Nanobody mutations against an antibiotic biosynthesis monooxygenase

A single asparagine stood out at this site, a polar side chain on a strand flanked by valine and phenylalanine. It belonged to our target, an antibiotic biosynthesis monooxygenase from a Nitrospinota bacterium. Every structure and outcome here was computed, and none came from an assay.

Target sequence: MYIVMNRFQVAEGREGEFEEIWRTRDSYLKEVDGFREFNLLRGEGGDFISHTIWESKSAFEGWVGSDAFHKAHSRASETPPDIFAGPAKVSMYDVLMTQTK

Starting nanobody: DVQLVESGGGVVQPGGSLRLSCVASGYLYDPPDYGWYRQAPGKEREKVAHISFYGIITYADSAKGRFTISRDESKNTVYLQMNSLRPEDTAAYYCRADLLLRGKSYWGQGTLVTVSS

Structure prediction before any mutation:
Amino acid sequence: MYIVMNRFQVAEGREGEFEEIWRTRDSYLKEVDGFREFNLLRGEGGDFISHTIWESKSAFEGWVGSDAFHKAHSRASETPPDIFAGPAKVSMYDVLMTQTK
Amino acid sequence: DVQLVESGGGVVQPGGSLRLSCVASGYLYDPPDYGWYRQAPGKEREKVAHISFYGIITYADSAKGRFTISRDESKNTVYLQMNSLRPEDTAAYYCRADLLLRGKSYWGQGTLVTVSS
């Protein structure tokens, strides 16, 4: 399995607005081959992570090059530019071990 | 707004090399994808190379094996290393940035590449 995290720095006082964008956004992810799970994570001080789990690195890369990816990001054109306090960052990991109850 | 400034164009003989640079400035908090495009006189602008925010790279068939796109995030700079240049590579080369979350795209003014003997 492969995990991709986009970390966002949201401006003070804009956290609720950022959450609303994600809550109301059409997602094509559940139709994407190899997609497993999406979590939006809220930390302290405007820290947010979009956390995705994929069957493989190849599944993620196939999505980034797909029409579904482009459609999802064309809808993001409504995101206010001043909602972010700094640049987004990406972290990508192979899953070495999984434990479940 | 994002501003893009290309440099590194010039006149070169067939088989030669050039390295194009594109410096991005302005609002870059939204994750950008970058691309190099070219337009020869009387032709449509065409994609040459693309690098996503996630580091995924694609090339046009005409560029594969000869051109390399790369970026330096610390300098907000995107490069196109062009090797084994041919007369048909003669064109204006343009940098493009696509802001993923805002869905906006920006173009540079272009840099001229001329391949002739």

Numbering ran sequentially along each chain, without an antibody scheme. At the start, the binder's Tyr54 hydrogen-bonded to that asparagine, Asn6, while Phe53 and Ile56 completed the CDR2 contacts. In CDR1, Tyr29 lay along the target loop from Phe84 to Ala88, and in CDR3, Leu101 touched the target's Phe8 and Phe84. Each mutant was built on, and compared with, the best design so far.

1. Pro31→Met/Gly103→Ala improved predicted binding. In CDR1, proline had rested on the target's Ala88, whereas the longer methionine reached Phe8, an aromatic partner suited to its flexible, nonpolar chain. In CDR3, Ala103 settled against the target's Ser74. Either mutation could have helped, and we kept both.

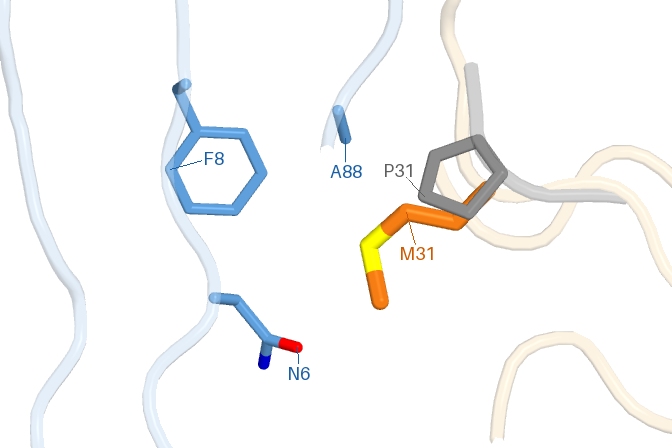
Pro31→Met with target Asn6, Phe8 and Ala88, showing the old side chain in gray, the new one in orange and the target's residues in blue. These views use one predicted model apiece and draw its polar contacts as dashes; some don't hold up in repeat predictions, and the text doesn't count them.

2. With Tyr27→Ile/Ile56→His installed, the nanobody was a poorer predicted binder. Position 27 lost its packing and hydrogen bond with the target's Pro81. His56 still met the target's Glu61 and Val64 and added Gly65, but the binder's Tyr29 lost its backbone hydrogen bond to Ala88. We set this mutant aside.

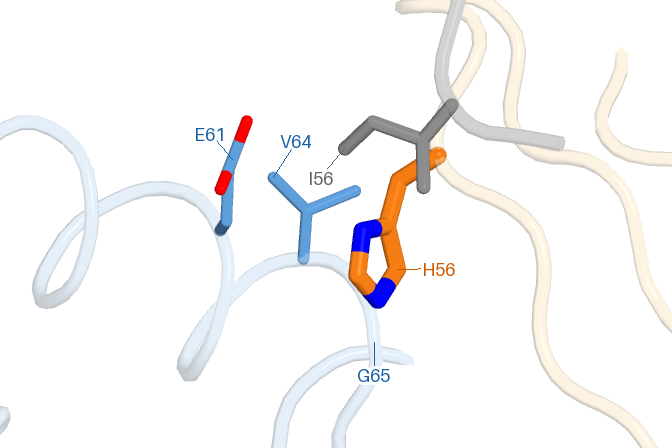
Ile56→His with target Glu61, Val64 and Gly65.

3. In the Tyr29→Leu/Tyr54→Phe mutant, the modelled interaction was greatly weakened. No reliable binding arrangement emerged, so we had no new contacts to read. Removing the ring from the target loop and the hydroxyl from beside Asn6 may have disturbed two anchors at once.

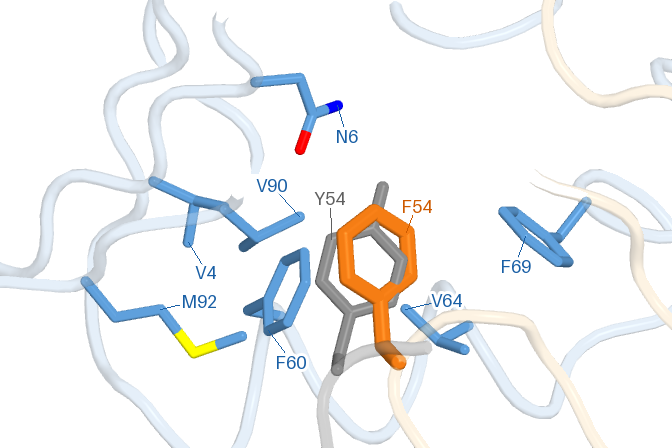
Tyr54→Phe with target Val4, Asn6, Phe60, Val64, Phe69, Val90 and Met92.

4. Pro32→Ile/Leu101→Trp/Ser105→Asp raised predicted affinity. Trp101 kept leucine's contacts with the target's Phe8 and Phe84 and the backbone hydrogen bond to Thr79, while extending to Phe18, Ile21 and Trp22. The indole plausibly filled a hydrophobic pocket that leucine had only entered. The binder's Arg102 gained a salt bridge to Asp82, and Tyr27 let go of Pro81. Positions 32 and 105 made no lasting target contact, though indirect effects remained possible. All three mutations went forward.

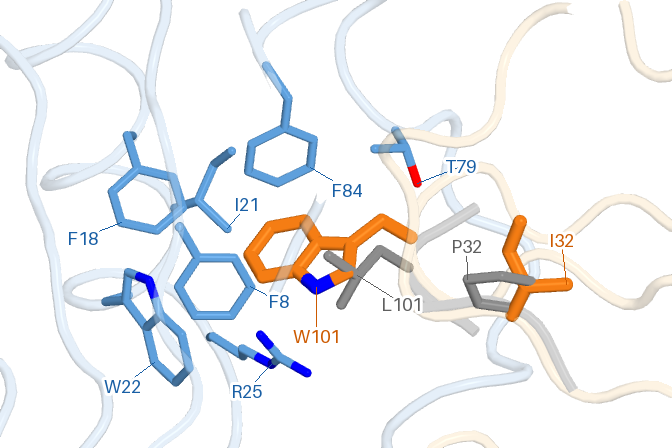
Leu101→Trp and Pro32→Ile with target Phe8, Phe18, Ile21, Trp22, Thr79 and Phe84.

5. Tyr27→Leu/Leu28→Tyr gave an inferior binder in the calculations. Shifting the tyrosine along CDR1 let it reach the target's Pro81, while Leu27 made no stable contact. That gain probably did not repay the loss of the salt bridge to the target's Asp82 and the backbone bond to its Ala88.

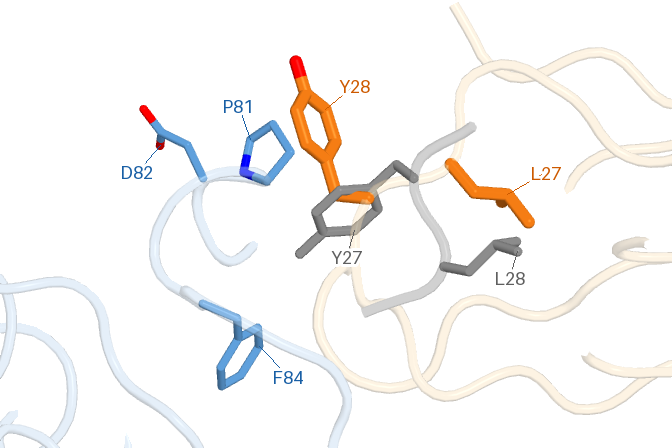
Tyr27→Leu and Leu28→Tyr with target Pro81, Asp82 and Phe84.

6. With Ile56→Ala/Leu100→Met, the predicted interaction was much weaker. Alanine no longer reached the target's helical Glu61 and Val64, and Met100 kept His73 but lost Phe69. The binder's Trp101 also slipped off Phe8. Thinner hydrophobic packing was a likely cause, though we could not divide the blame.

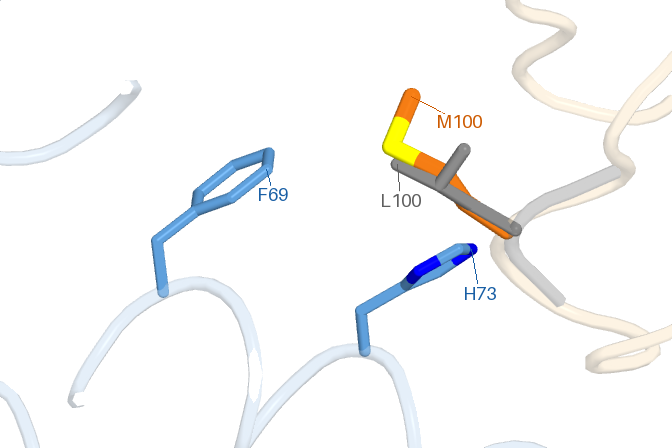
Leu100→Met with target Phe69 and His73.

7. Tyr27→Leu/Phe53→Leu/Arg102→Lys sharply reduced predicted binding. Phenylalanine had covered the target's Ala88, Lys89 and Val90, but Leu53 retained only Val90. Lys102 preserved the charge without the salt bridge to Asp82, and Leu27 stayed off the target. Similar side-chain chemistry evidently did not guarantee the same contacts.

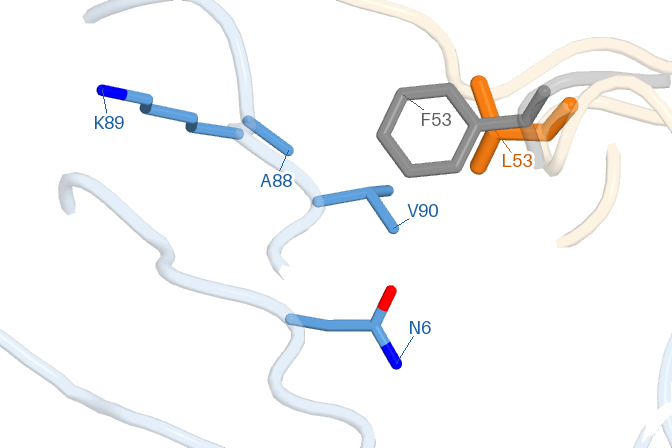
Phe53→Leu with target Asn6, Ala88, Lys89 and Val90.

8. Phe53→Asp/Ile56→Thr made a far poorer predicted binder. Asp53 only grazed the target's Val90 and formed no salt bridge with Lys89, while Thr56 just brushed Glu61 and Val64. Smaller, polar side chains seemed unable to cover these surfaces.

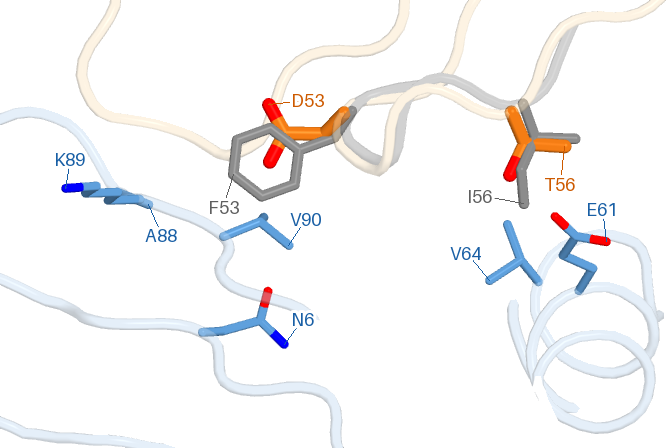
Phe53→Asp and Ile56→Thr with target Glu61, Val64, Ala88, Lys89 and Val90.

9. In the Tyr27→Asn/Trp101→Gln mutant, the computed interaction was weakened. Asn27 hydrogen-bonded to the backbone of the target's Pro81. Gln101, however, gave up Phe18, Ile21 and Trp22, and the salt bridge to Asp82 disappeared. The backbone bond to Thr79 survived, suggesting that it could not substitute for filling the pocket.

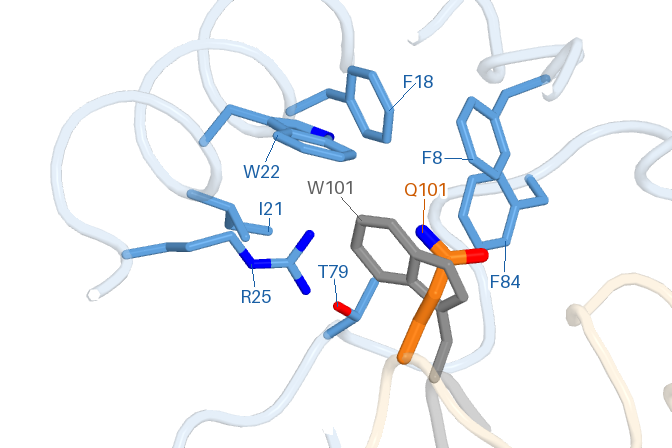
Trp101→Gln with target Phe8, Phe18, Ile21, Trp22, Thr79 and Phe84.

10. Phe53→Trp/Asp98→Ser improved predicted binding. Trp53 still covered the target's Ala88, Lys89 and Val90 and added a hydrogen bond to Asn6, which an indole NH can donate and a phenyl ring cannot. The binder's Leu100 lost Phe69. Position 98 had no sustained contact before or after, so tryptophan was the likelier contributor, without being isolated. We carried both forward.

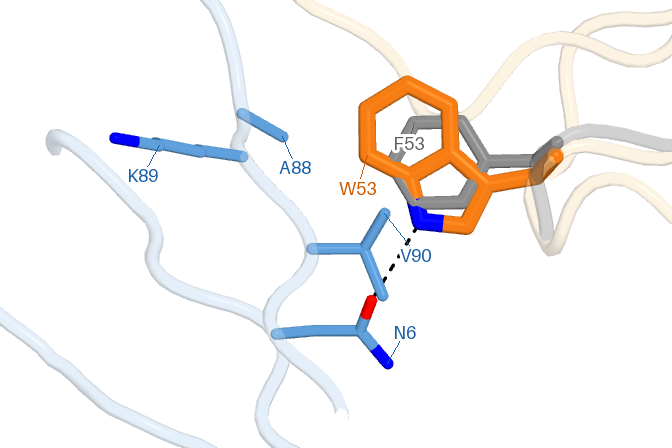
Phe53→Trp with target Asn6, Ala88, Lys89 and Val90.

11. With Tyr27→Pro/Tyr54→Phe installed, we had an inferior predicted binder. Phe54 stayed in the pocket lined by the target's Val4, Phe60, Val64, Phe69 and Val90, but lost Met92 and the hydrogen bond to Asn6. That suggested a role for the hydroxyl, although Pro27 also abandoned a faint contact with Phe84 and the binder's Leu100 left His73.

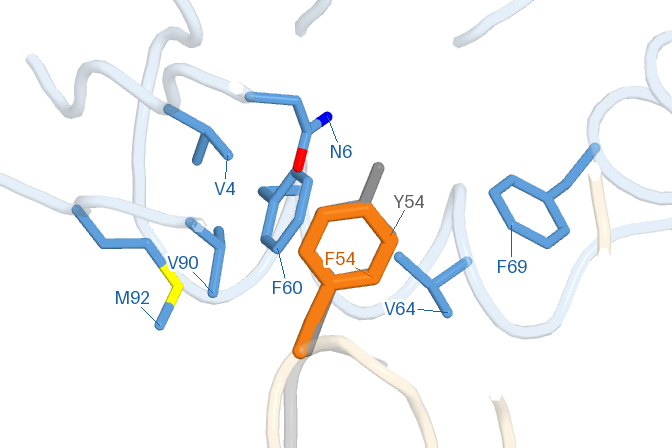
Tyr54→Phe with target Val4, Asn6, Phe60, Val64, Phe69, Val90 and Met92.

12. In the Tyr27→Gln/Asp30→Asn mutant, the modelled interaction was greatly weakened. Gln27 gained a hydrogen bond to the backbone of the target's Pro81, and position 30 merely traded a glancing contact with Ala88 for one with Phe84. The contacts did not explain this result.

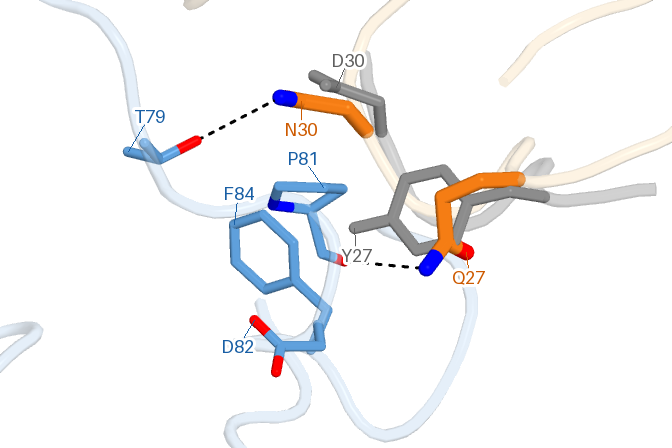
Tyr27→Gln and Asp30→Asn with target Thr79, Pro81, Asp82 and Phe84.

13. Met31→Tyr/Ile56→Pro cut predicted affinity severely. Tyr31 kept methionine's contacts with the target's Asn6 and Phe8, spread over Ala88 to Val90, and hydrogen-bonded to the backbones of Arg7 and Lys89. Yet the binder's Tyr29 and Trp53 lost their hydrogen bonds, and Pro56 scarcely met the target helix. The larger ring may have crowded its neighbours, or proline may have distorted CDR2.

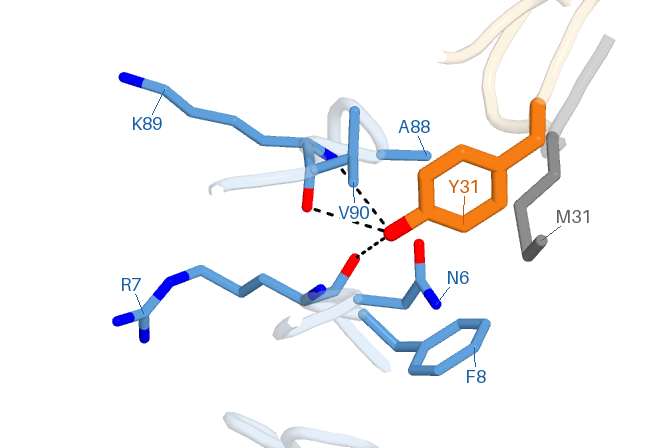
Met31→Tyr with target Asn6, Arg7, Phe8, Ala88, Lys89 and Val90.

14. Tyr29→Leu/Ser52→Ala produced a weaker predicted binder. Leu29 kept the backbone bond to the target's Ala88 but lost Ala85, and Ala52 gave up serine's light touch on Val64. The binder's Tyr54 lost Met92, and Trp101 lost Phe8. A flat ring perhaps suited the target loop better than a branched chain.

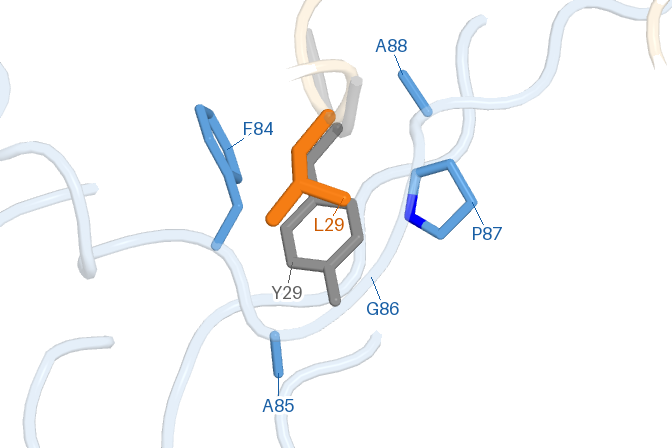
Tyr29→Leu with target Phe84, Ala85, Gly86, Pro87 and Ala88.

15. With Asp30→Gln/Trp101→Tyr, the computed interaction was far weaker. Tyr101 kept the target's Phe8 and Trp22 and reached Arg25, but lost Phe18, Ile21 and Phe84. Gln30 now lay against Phe84 instead. An aromatic ring alone apparently did not match the indole's fit, though the mutation at 30 could also have been costly.

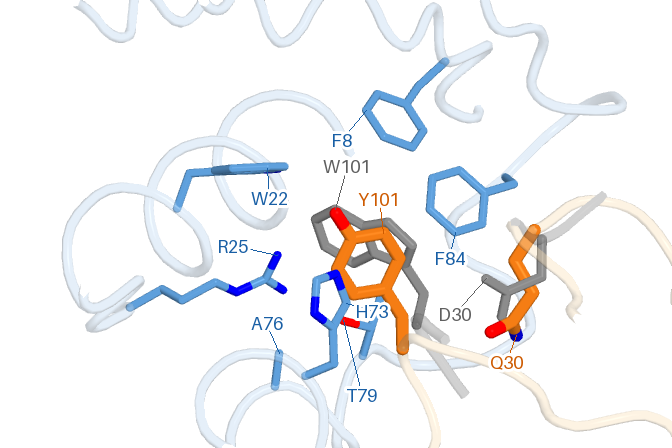
Trp101→Tyr and Asp30→Gln with target Phe8, Trp22, Arg25, Thr79 and Phe84.

16. Tyr54→Ile/Ala103→Gly greatly reduced predicted binding. Ile54 held only the target's Phe60, Val64 and Val90, and neither it nor the binder's Trp53 hydrogen-bonded to Asn6. Gly103 shed faint contacts with the target's Ala76 and Ser77. The underfilled pocket and the loss of polar partners for Asn6 offered the likeliest explanation.

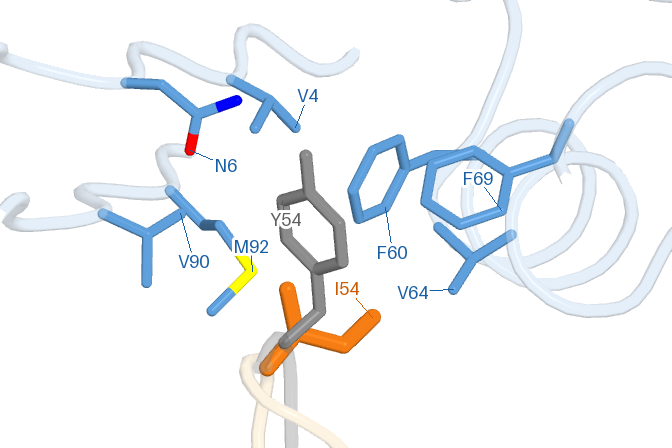
Tyr54→Ile with target Val4, Asn6, Phe60, Val64, Phe69, Val90 and Met92.

17. With Tyr27→Leu/Leu100→Phe installed, the nanobody was a poorer predicted binder. Phe100 kept the target's His73 and added Arg25, while Leu27 lost tyrosine's slight contact with Phe84. Those changes came with losses at the target's Asn6, Lys89 and the Ala88 backbone, which may have outweighed the added packing.

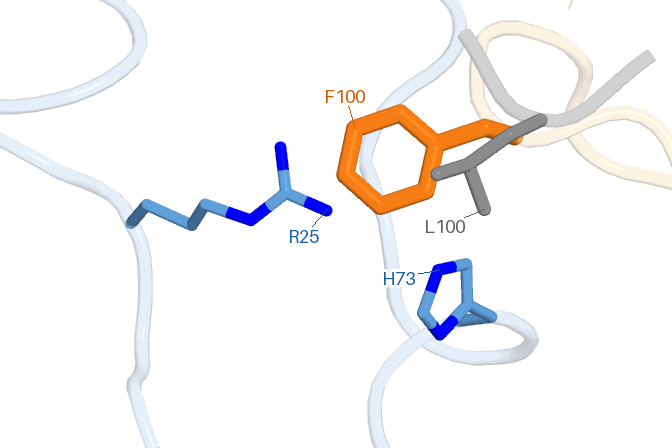
Leu100→Phe with target Arg25 and His73.

The best design overall was mutant 10, carrying Pro31→Met/Pro32→Ile/Phe53→Trp/Asp98→Ser/Leu101→Trp/Gly103→Ala/Ser105→Asp. Its predicted binding was far better than that of the starting nanobody, and its interface was modelled with confidence.

Final nanobody: DVQLVESGGGVVQPGGSLRLSCVASGYLYDMIDYGWYRQAPGKEREKVAHISWYGIITYADSAKGRFTISRDESKNTVYLQMNSLRPEDTAAYYCRASLLWRAKDYWGQGTLVTVSS

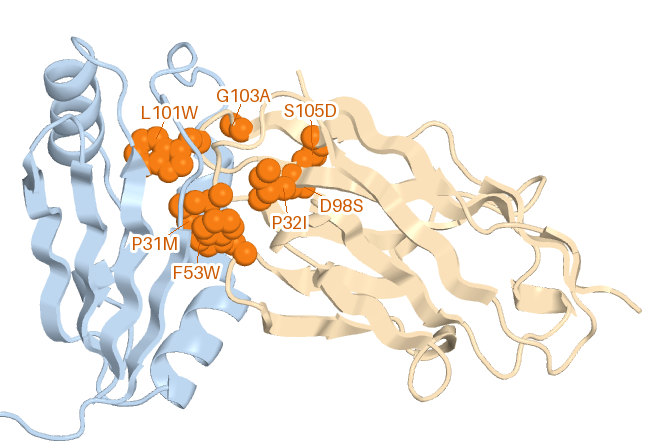
The whole final complex, with the target in pale blue, the binder in pale orange and the side chains that differ from the start as orange spheres.

So what did this target want? The predictions favored large aromatics in two hydrophobic pockets: the binder's Trp101 among the target's Phe8, Phe18, Ile21, Trp22 and Phe84, and Tyr54 among Val4, Phe60, Val64, Phe69, Val90 and Met92. They favored rings that could also hydrogen-bond to the target's Asn6, supplied by Tyr54 and Trp53. Around that core, they preferred Tyr29 along the target loop with its backbone bond to Ala88, a flexible Met31 against Phe8, and branched hydrophobic side chains at 56 and 100, facing Val64 and His73.

Mutations always came in groups, so these preferences remained inferences. The predictions disfavored smaller or more polar replacements at binder positions 53, 54, 56 and 101, and added contacts that came at the expense of existing hydrogen bonds. Every mutant that replaced Tyr27 also fared worse, despite its slight final contact, so the predictions favored leaving it in place.